Designing a nanobody against flagellar protein FliT

FliT is a small helical chaperone involved in building the bacterial flagellum. The site considered here lies mostly along its helices, with a short stretch of loop, and mixes hydrophobic, polar and charged side chains.

Target sequence: MNHAPHLYFAWQQLVEKSQLMLRLATEEQWDELIASEMAYVNAVQEIAHLTEEVDPSTTMQEQLRPMLRLILDNESKVKQLLQIRMDELAKLVGQSSVQKSVLSAYGDQGGFVLAPQDNLF

Starting nanobody: QVQLVESGGGVVQPGRSLRLSCAASGFTISDYSTGWYRQAPGKQRELVAYIFSFSGFTRYADSVKGRFTISRDNSKNTMYLQMNSLKPEDTAVYYCARLDLKENIRYYWGQGTQVTVSS

Here is the predicted structure of the unmutated complex.
Amino acid sequence: MNHAPHLYFAWQQLVEKSQLMLRLATEEQWDELIASEMAYVNAVQEIAHLTEEVDPSTTMQEQLRPMLRLILDNESKVKQLLQIRMDELAKLVGQSSVQKSVLSAYGDQGGFVLAPQDNLF
Amino acid sequence: QVQLVESGGGVVQPGRSLRLSCAASGFTISDYSTGWYRQAPGKQRELVAYIFSFSGFTRYADSVKGRFTISRDNSKNTMYLQMNSLKPEDTAVYYCARLDLKENIRYYWGQGTQVTVSS
Repeated sequence: MNHAPHLYFAWQQLVEKSQLMLRLATEEQWDELIASEMAYVNAVQEIAHLTEEVDPSTTMQEQLRPMLRLILDNESKVKQLLQIRMDELAKLVGQSSVQKSVLSAYGDQGGFVLAPQDNLF
Repeated sequence: QVQLVESGGGVVQPGRSLRLSCAASGFTISDYSTGWYRQAPGKQRELVAYIFSFSGFTRYADSVKGRFTISRDNSKNTMYLQMNSLKPEDTAVYYCARLDLKENIRYYWGQGTQVTVSS
């Protein structure tokens, strides 16, 4: 109960970050998309911290549900766009070393294991 | 019924490796953002590693970067944490978790598995 305004704002931040990621993916600004994921991670972590010991009330959950649906829609669209881009790069991998570097950065769902990167191009 | 069951913990010497498993039931693990948290005695639970559901990218706490690797085996509906070069400060109870982004707005936690790194 004491965390309700903080929790609502944390979810708002997650919505905004998911919208940003969708815009960046739609506009094919892949470098900026990669850079934005840290902010998205931090937003998820904030929600995790706020709900660590106390679940939100049923009323709060209903208030957050529209935000959840929007985040899910945005995540699905970003994932689809990213997969299409990765498939395109995979077809071109033998044609450019730069394109191979991008594919190495994104080609594993584990992300940074094959090419652990603090820089994102 | 959403359940997460951790396994693979134990007592090991510094410098050794462990692999933790998180078996998921009641949901498809690849559809959700999931991760590993840990809680040392007297400390708050902290994020160790996680995977974004929509991008598949991973994120690591600075203290484990380069030593720990999170992964999934979708055919087994299981998430893993490979922990290499273990240090005494890695001693904690390790939990896997899922953020509920479909039916409810909450975390689901496993029961935890103890990792103890000592000589």

Residues are numbered sequentially along each chain, without an antibody numbering scheme, and CDR2 and CDR3 are the nanobody's second and third binding loops. Each step makes one substitution in the best design so far. All structures and outcomes are computed, and none has been confirmed by experiment.

1. The first substitution is p.Leu101Met in CDR3. The starting nanobody has no reliable pose on FliT, so Leu101 has no contacts to describe. The variant's predicted affinity is higher than that of the start, and it becomes the best design so far. Met101 rests against target Leu68 and Leu72. A flexible, unbranched side chain may settle onto this hydrophobic patch more easily than forked leucine.

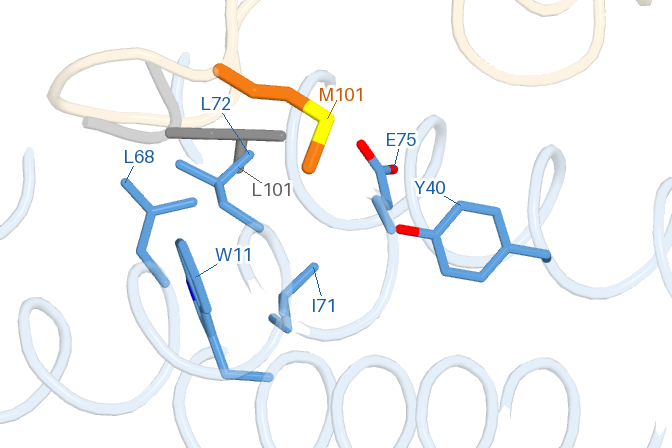
The p.Leu101Met substitution, with the old side chain in gray, the new one in orange, and target residues including Leu68 and Leu72 in blue. These views use one predicted model apiece and draw its polar contacts as dashes; the discussion ignores those that don't recur across predictions.

2. Next, p.Met101Trp puts a double ring in place of the methionine lying on target Leu68 and Leu72. The variant is expected to fall far short of the best design so far in binding FliT, so Met101 stays. The nanobody can no longer be placed with confidence, which suggests that tryptophan is too bulky or rigid for this spot.

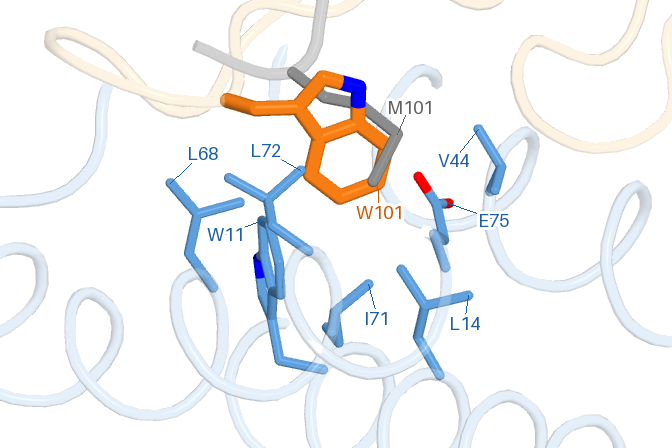
Close-up of p.Met101Trp with target Trp11, Leu68, Ile71 and Leu72.

3. In CDR2, p.Phe54Val shrinks a residue that touches target Met21, Tyr40, Glu75, Val78 and Lys79. Modelled affinity stands above that of the best design so far, and the substitution is kept. Val54 retains the contacts with Glu75, Val78 and Lys79, while the nanobody's Phe52 now reaches target Met21. The smaller side chain probably makes room for the neighbouring ring.

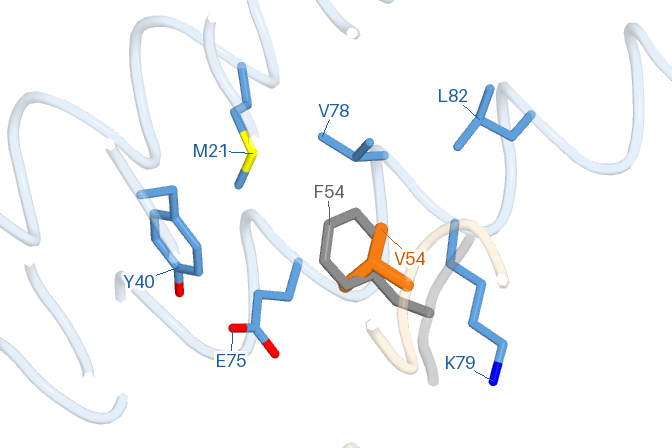
Close-up of p.Phe54Val with target Met21, Tyr40, Glu75, Val78 and Lys79.

4. Next door, p.Ser53Val replaces a serine that only grazes target Lys79. Predicted affinity is higher than for the best design so far, and Val53 is carried forward. It merely brushes target Glu75 and Lys79, so the contacts do not explain the gain. One possibility is that valine, branched close to the backbone, steadies the loop.

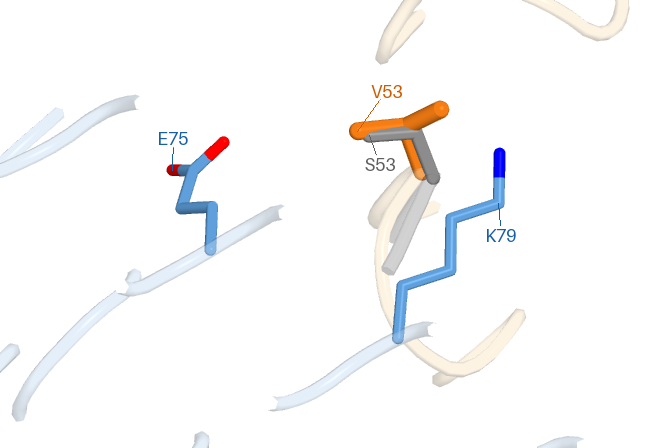
Close-up of p.Ser53Val with target Glu75 and Lys79.

5. With p.Val54Tyr, a hydroxyl-bearing ring replaces the valine against target Glu75, Val78 and Lys79. The variant is expected to bind much more weakly than the best design so far and is dropped. Tyr54 misses Val78 and the pose moves, separating nanobody Phe52, Phe57 and Arg106 from target Met21, Met38 and Thr51, respectively. As with phenylalanine, a ring here seems to crowd the interface.

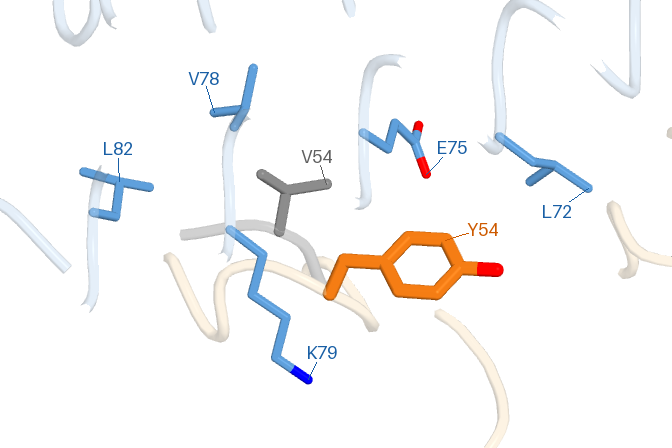
Close-up of p.Val54Tyr with target Glu75, Val78 and Lys79.

6. Back in CDR3, p.Met101Ile changes the methionine that by now touches target Leu68, Leu72 and Glu75. Computed affinity stands far below that of the best design so far, and methionine remains. In an altered pose, Ile101 holds only Leu72. Together with leucine and tryptophan, this suggests that being hydrophobic is not enough: the position needs a long, slender side chain.

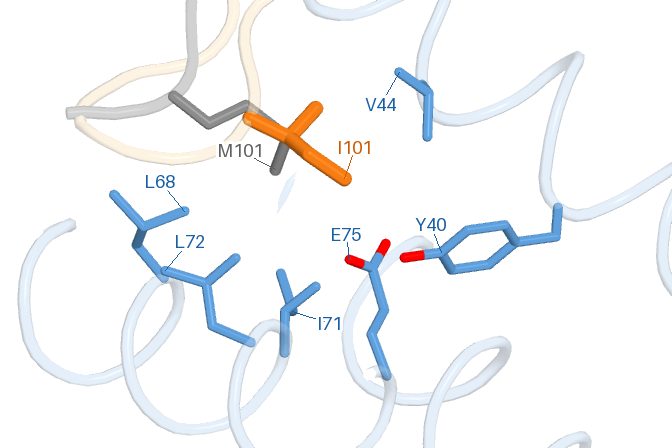
Close-up of p.Met101Ile with target Leu68, Leu72 and Glu75.

7. The substitution p.Ile105Phe enlarges a CDR3 residue that nestles against target Trp11, Ile47 and Ala48 and hydrogen-bonds through its backbone to Thr51. Predicted affinity is lower than for the best design so far, so Ile105 stays. Phe105 keeps target Trp11 but otherwise meets Gln61, Leu64, Arg65 and Leu68. The ring appears to displace the loop: nanobody Met101 leaves target Leu68 and Leu72, and nanobody Asp100 approaches target Glu75, another negative charge.

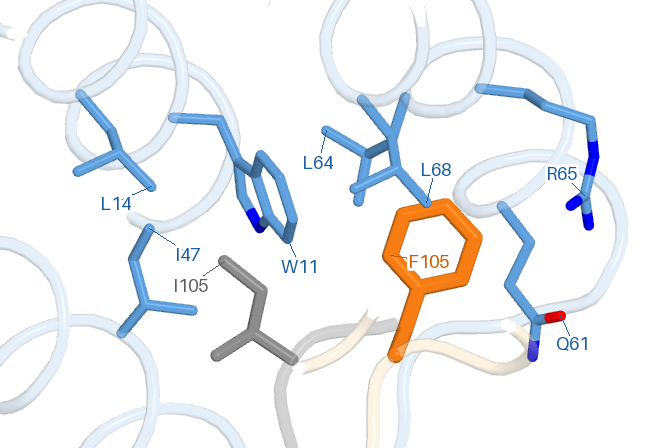
Close-up of p.Ile105Phe with target Trp11, Ile47, Gln61, Leu64, Arg65 and Leu68.

8. Beside it, p.Asn104Met swaps a polar residue resting on target Thr51 for a hydrophobic one. The variant is expected to roughly equal the best design so far in binding, and it is not adopted. Met104 reaches target Trp11, Pro56 and Leu64, but the pose changes and nanobody Arg106 loses its hydrogen bond to target Thr51. Gain and loss may cancel.

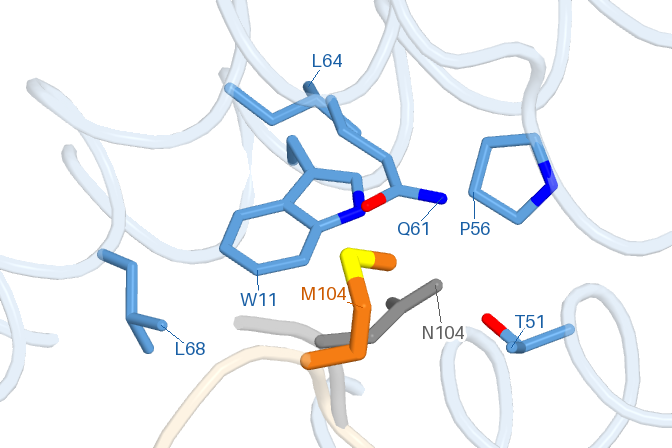
Close-up of p.Asn104Met with target Trp11, Thr51, Pro56 and Leu64.

9. In CDR2, p.Phe52Arg brings a positive charge to a position touching target Met21, Glu37, Tyr40 and Val41. Modelled affinity stands far below that of the best design so far, and Phe52 is retained. Arg52 forms salt bridges with target Glu37 and Glu75 but loses Met21, and the repositioned nanobody gives up its CDR3 hydrogen bonds to target Thr51. Charge pairing apparently cannot replace the ring's fit.

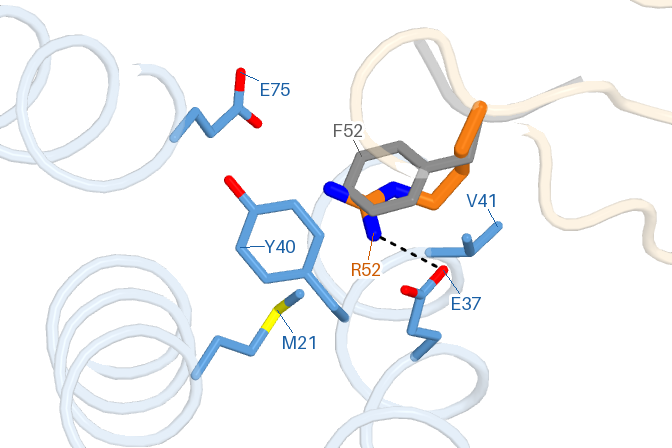
Close-up of p.Phe52Arg with target Met21, Glu37, Tyr40, Val41 and Glu75.

10. The substitution p.Glu103Gln neutralises a CDR3 residue that skims target Gln61, Arg65 and Leu68. Predicted affinity is lower than for the best design so far, so glutamate stays. Gln103 grazes only Leu68, and a change in pose takes nanobody Phe57 off target Met38. Such light contacts explain little, though the negative charge may be attracted to target Arg65.

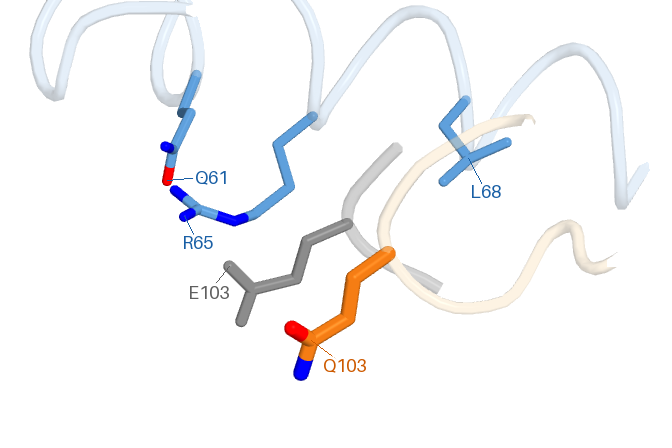
Close-up of p.Glu103Gln with target Gln61, Arg65 and Leu68.

11. With p.Arg106Asn, a short amide replaces the CDR3 arginine that hydrogen-bonds to the backbone of target Thr51 and forms a salt bridge with Asp55. The variant is expected to fall far short of the best design so far in binding and is set aside. Asn106 finds no lasting partner, the nanobody moves, and its Ile105 also loses a hydrogen bond to target Thr51. Arginine's length and charge probably anchor this loop.

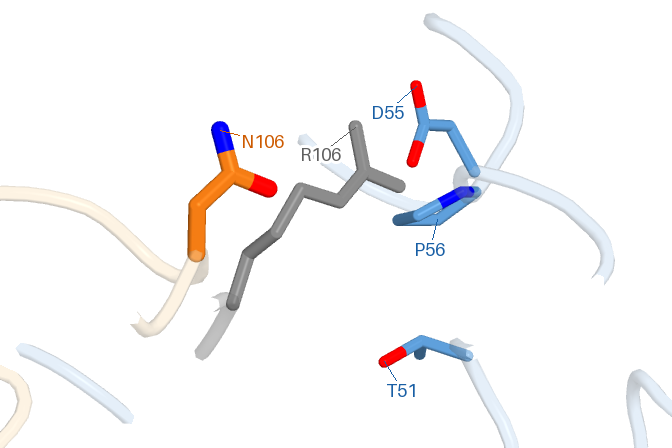
Close-up of p.Arg106Asn with target Thr51, Asp55 and Pro56.

12. In CDR2, p.Val54Gln puts a polar side chain where valine meets target Glu75, Val78 and Lys79. Computed affinity stands far below that of the best design so far, and valine stays. Gln54 hydrogen-bonds to Glu75 but loses Val78. In the new pose, nanobody Arg59 trades its bond to target Asn42 for a salt bridge with Glu37, while nanobody Phe52 and Phe57 lose some packing. Compact hydrophobic valine seems to fit better than any of the larger residues tried.

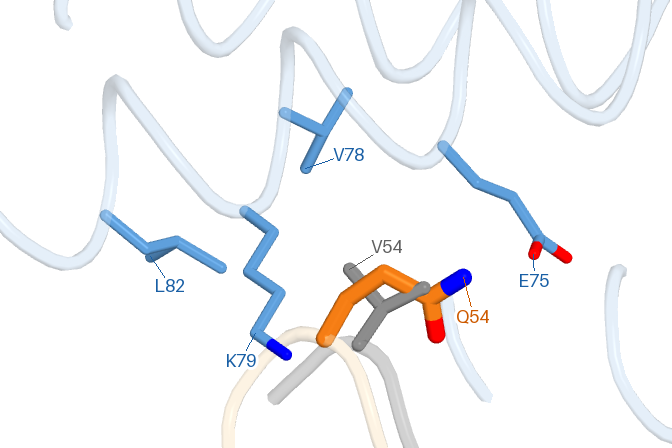
Close-up of p.Val54Gln with target Glu75, Val78 and Lys79.

13. The substitution p.Arg59Thr shortens a CDR2 residue that hydrogen-bonds to target Asn42. Predicted affinity is lower than for the best design so far, so Arg59 remains. The pose adjusts, and Thr59 touches target Met38 while nanobody Phe57 lets go of it. The likely net effect is one packing contact exchanged for another and a hydrogen bond lost.

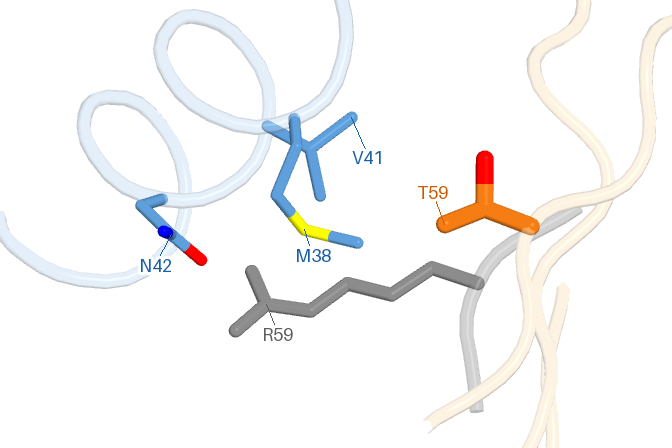
Close-up of p.Arg59Thr with target Met38, Val41 and Asn42.

14. With p.Tyr50Glu, an acid replaces the CDR2 ring lying on target Val41. The variant is expected to bind far more weakly than the best design so far and is dropped. Glu50 hydrogen-bonds to target Gln45, but the nanobody shifts, its Phe52 losing target Met21 and Tyr40 and its Val54 losing target Lys79. The tyrosine may help seat the whole loop.

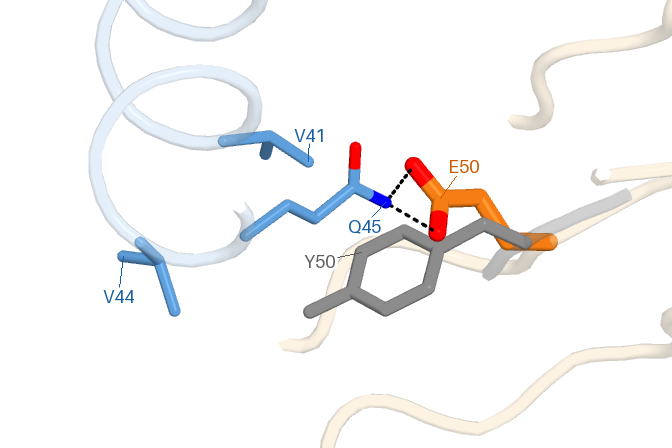
Close-up of p.Tyr50Glu with target Val41, Val44 and Gln45.

15. Also in CDR2, p.Ser55Arg puts a long, positive side chain where serine hydrogen-bonds to target Glu37. Modelled affinity stands far below that of the best design so far, and serine is kept. Arg55 ends up against target Asp108 and Gln109, outside the original site, and nanobody Phe52 leaves target Met21 and Tyr40 for Phe112. Arginine probably lacks room in the earlier pose.

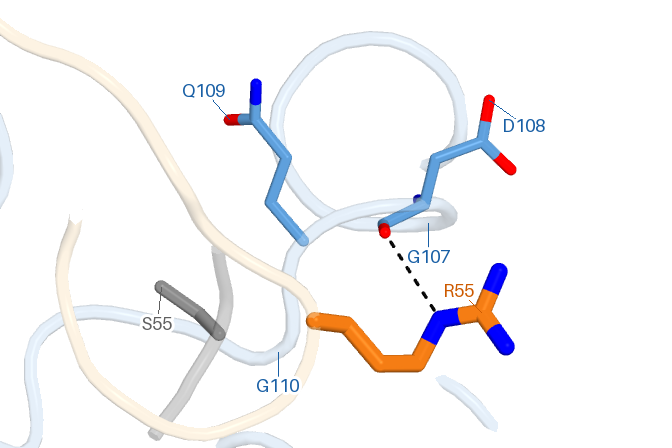
Close-up of p.Ser55Arg, with the old nanobody laid onto the new pose, beside target Asp108 and Gln109.

16. At the same position, p.Ser55Tyr replaces the serine bonded to target Glu37 with a residue that carries its hydroxyl on a ring. Predicted affinity is much lower than for the best design so far, so Ser55 stays. In a shifted pose, Tyr55 covers target Met21, Tyr40, Glu75 and Val78, while nanobody Phe52 and Val54 lose contacts. Size again looks like the problem, with the ring competing for its neighbours' surface.

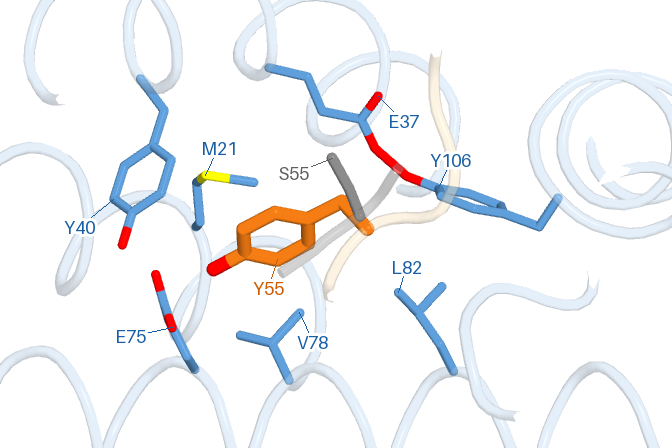
Close-up of p.Ser55Tyr with target Met21, Glu37, Tyr40, Glu75 and Val78.

17. In CDR3, p.Arg106His exchanges the arginine that engages target Thr51 and Asp55 for a small polar ring. The variant is expected to fall short of the best design so far in binding, and arginine remains. His106 only brushes target Ala48, and as the pose moves, nanobody Ile105 loses its hydrogen bond to target Thr51. Shorter and mostly neutral, histidine seems to lack the needed reach and charge, as asparagine does.

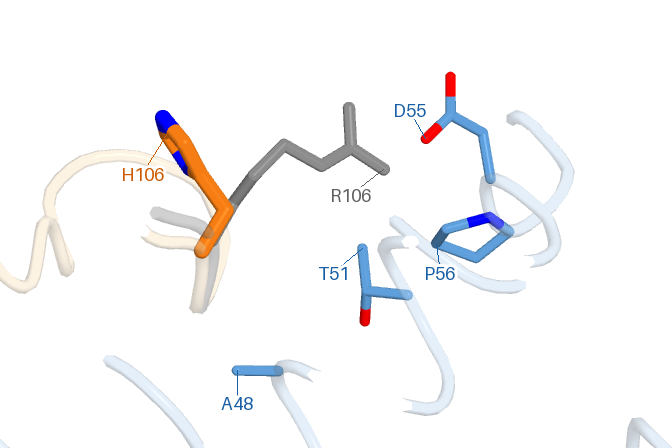
Close-up of p.Arg106His with target Ala48, Thr51 and Asp55.

The best design overall comes from step 4 and carries p.Ser53Val, p.Phe54Val and p.Leu101Met. It is predicted to bind far better than the starting nanobody, although confidence in its modelled interface is only moderate.

Final nanobody: QVQLVESGGGVVQPGRSLRLSCAASGFTISDYSTGWYRQAPGKQRELVAYIFVVSGFTRYADSVKGRFTISRDNSKNTMYLQMNSLKPEDTAVYYCARLDMKENIRYYWGQGTQVTVSS

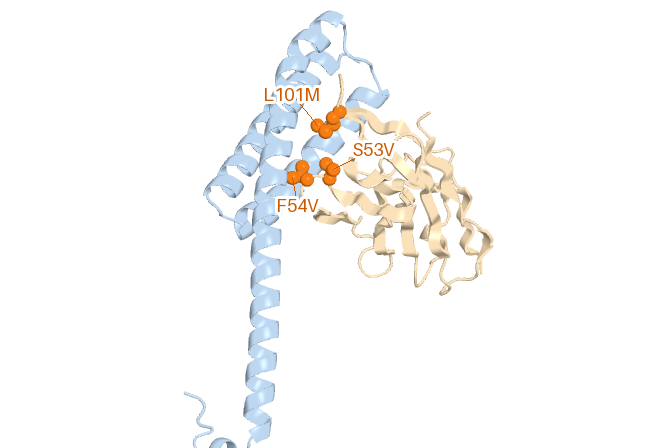
The whole final complex, with FliT in pale blue, the nanobody in pale orange and the side chains that differ from the start as orange spheres.

The predictions favor a binder that meets FliT with closely fitted hydrophobic side chains on both CDR2 and CDR3. In CDR2, that means rings at 50 and 52 over the target's Met21, Tyr40 and Val41 patch, a compact valine at 54 against target Val78, and, for less clear reasons, valine at 53. In CDR3, it means flexible methionine at 101 on target Leu68 and Leu72, and isoleucine at 105 against target Trp11, Ile47 and Ala48.

Around these, the predictions favor a small serine at 55 for target Glu37, arginine at 59 for target Asn42, arginine at 106 for target Thr51 and Asp55, and glutamate over glutamine at 103. Position 104 tolerates methionine without clear benefit. Nanobody Phe57, Leu99 and Tyr107 and the framework's Tyr37 and Trp109 also contact FliT, but their preferences are untested.

The changes to avoid, by these predictions, are extra bulk at 54, 55 or 105, branching or a large ring at 101, charges in place of the rings at 50 and 52, and shorter residues at 59 or 106. On this target, a new salt bridge or hydrogen bond does not appear to pay when it costs the packing around it.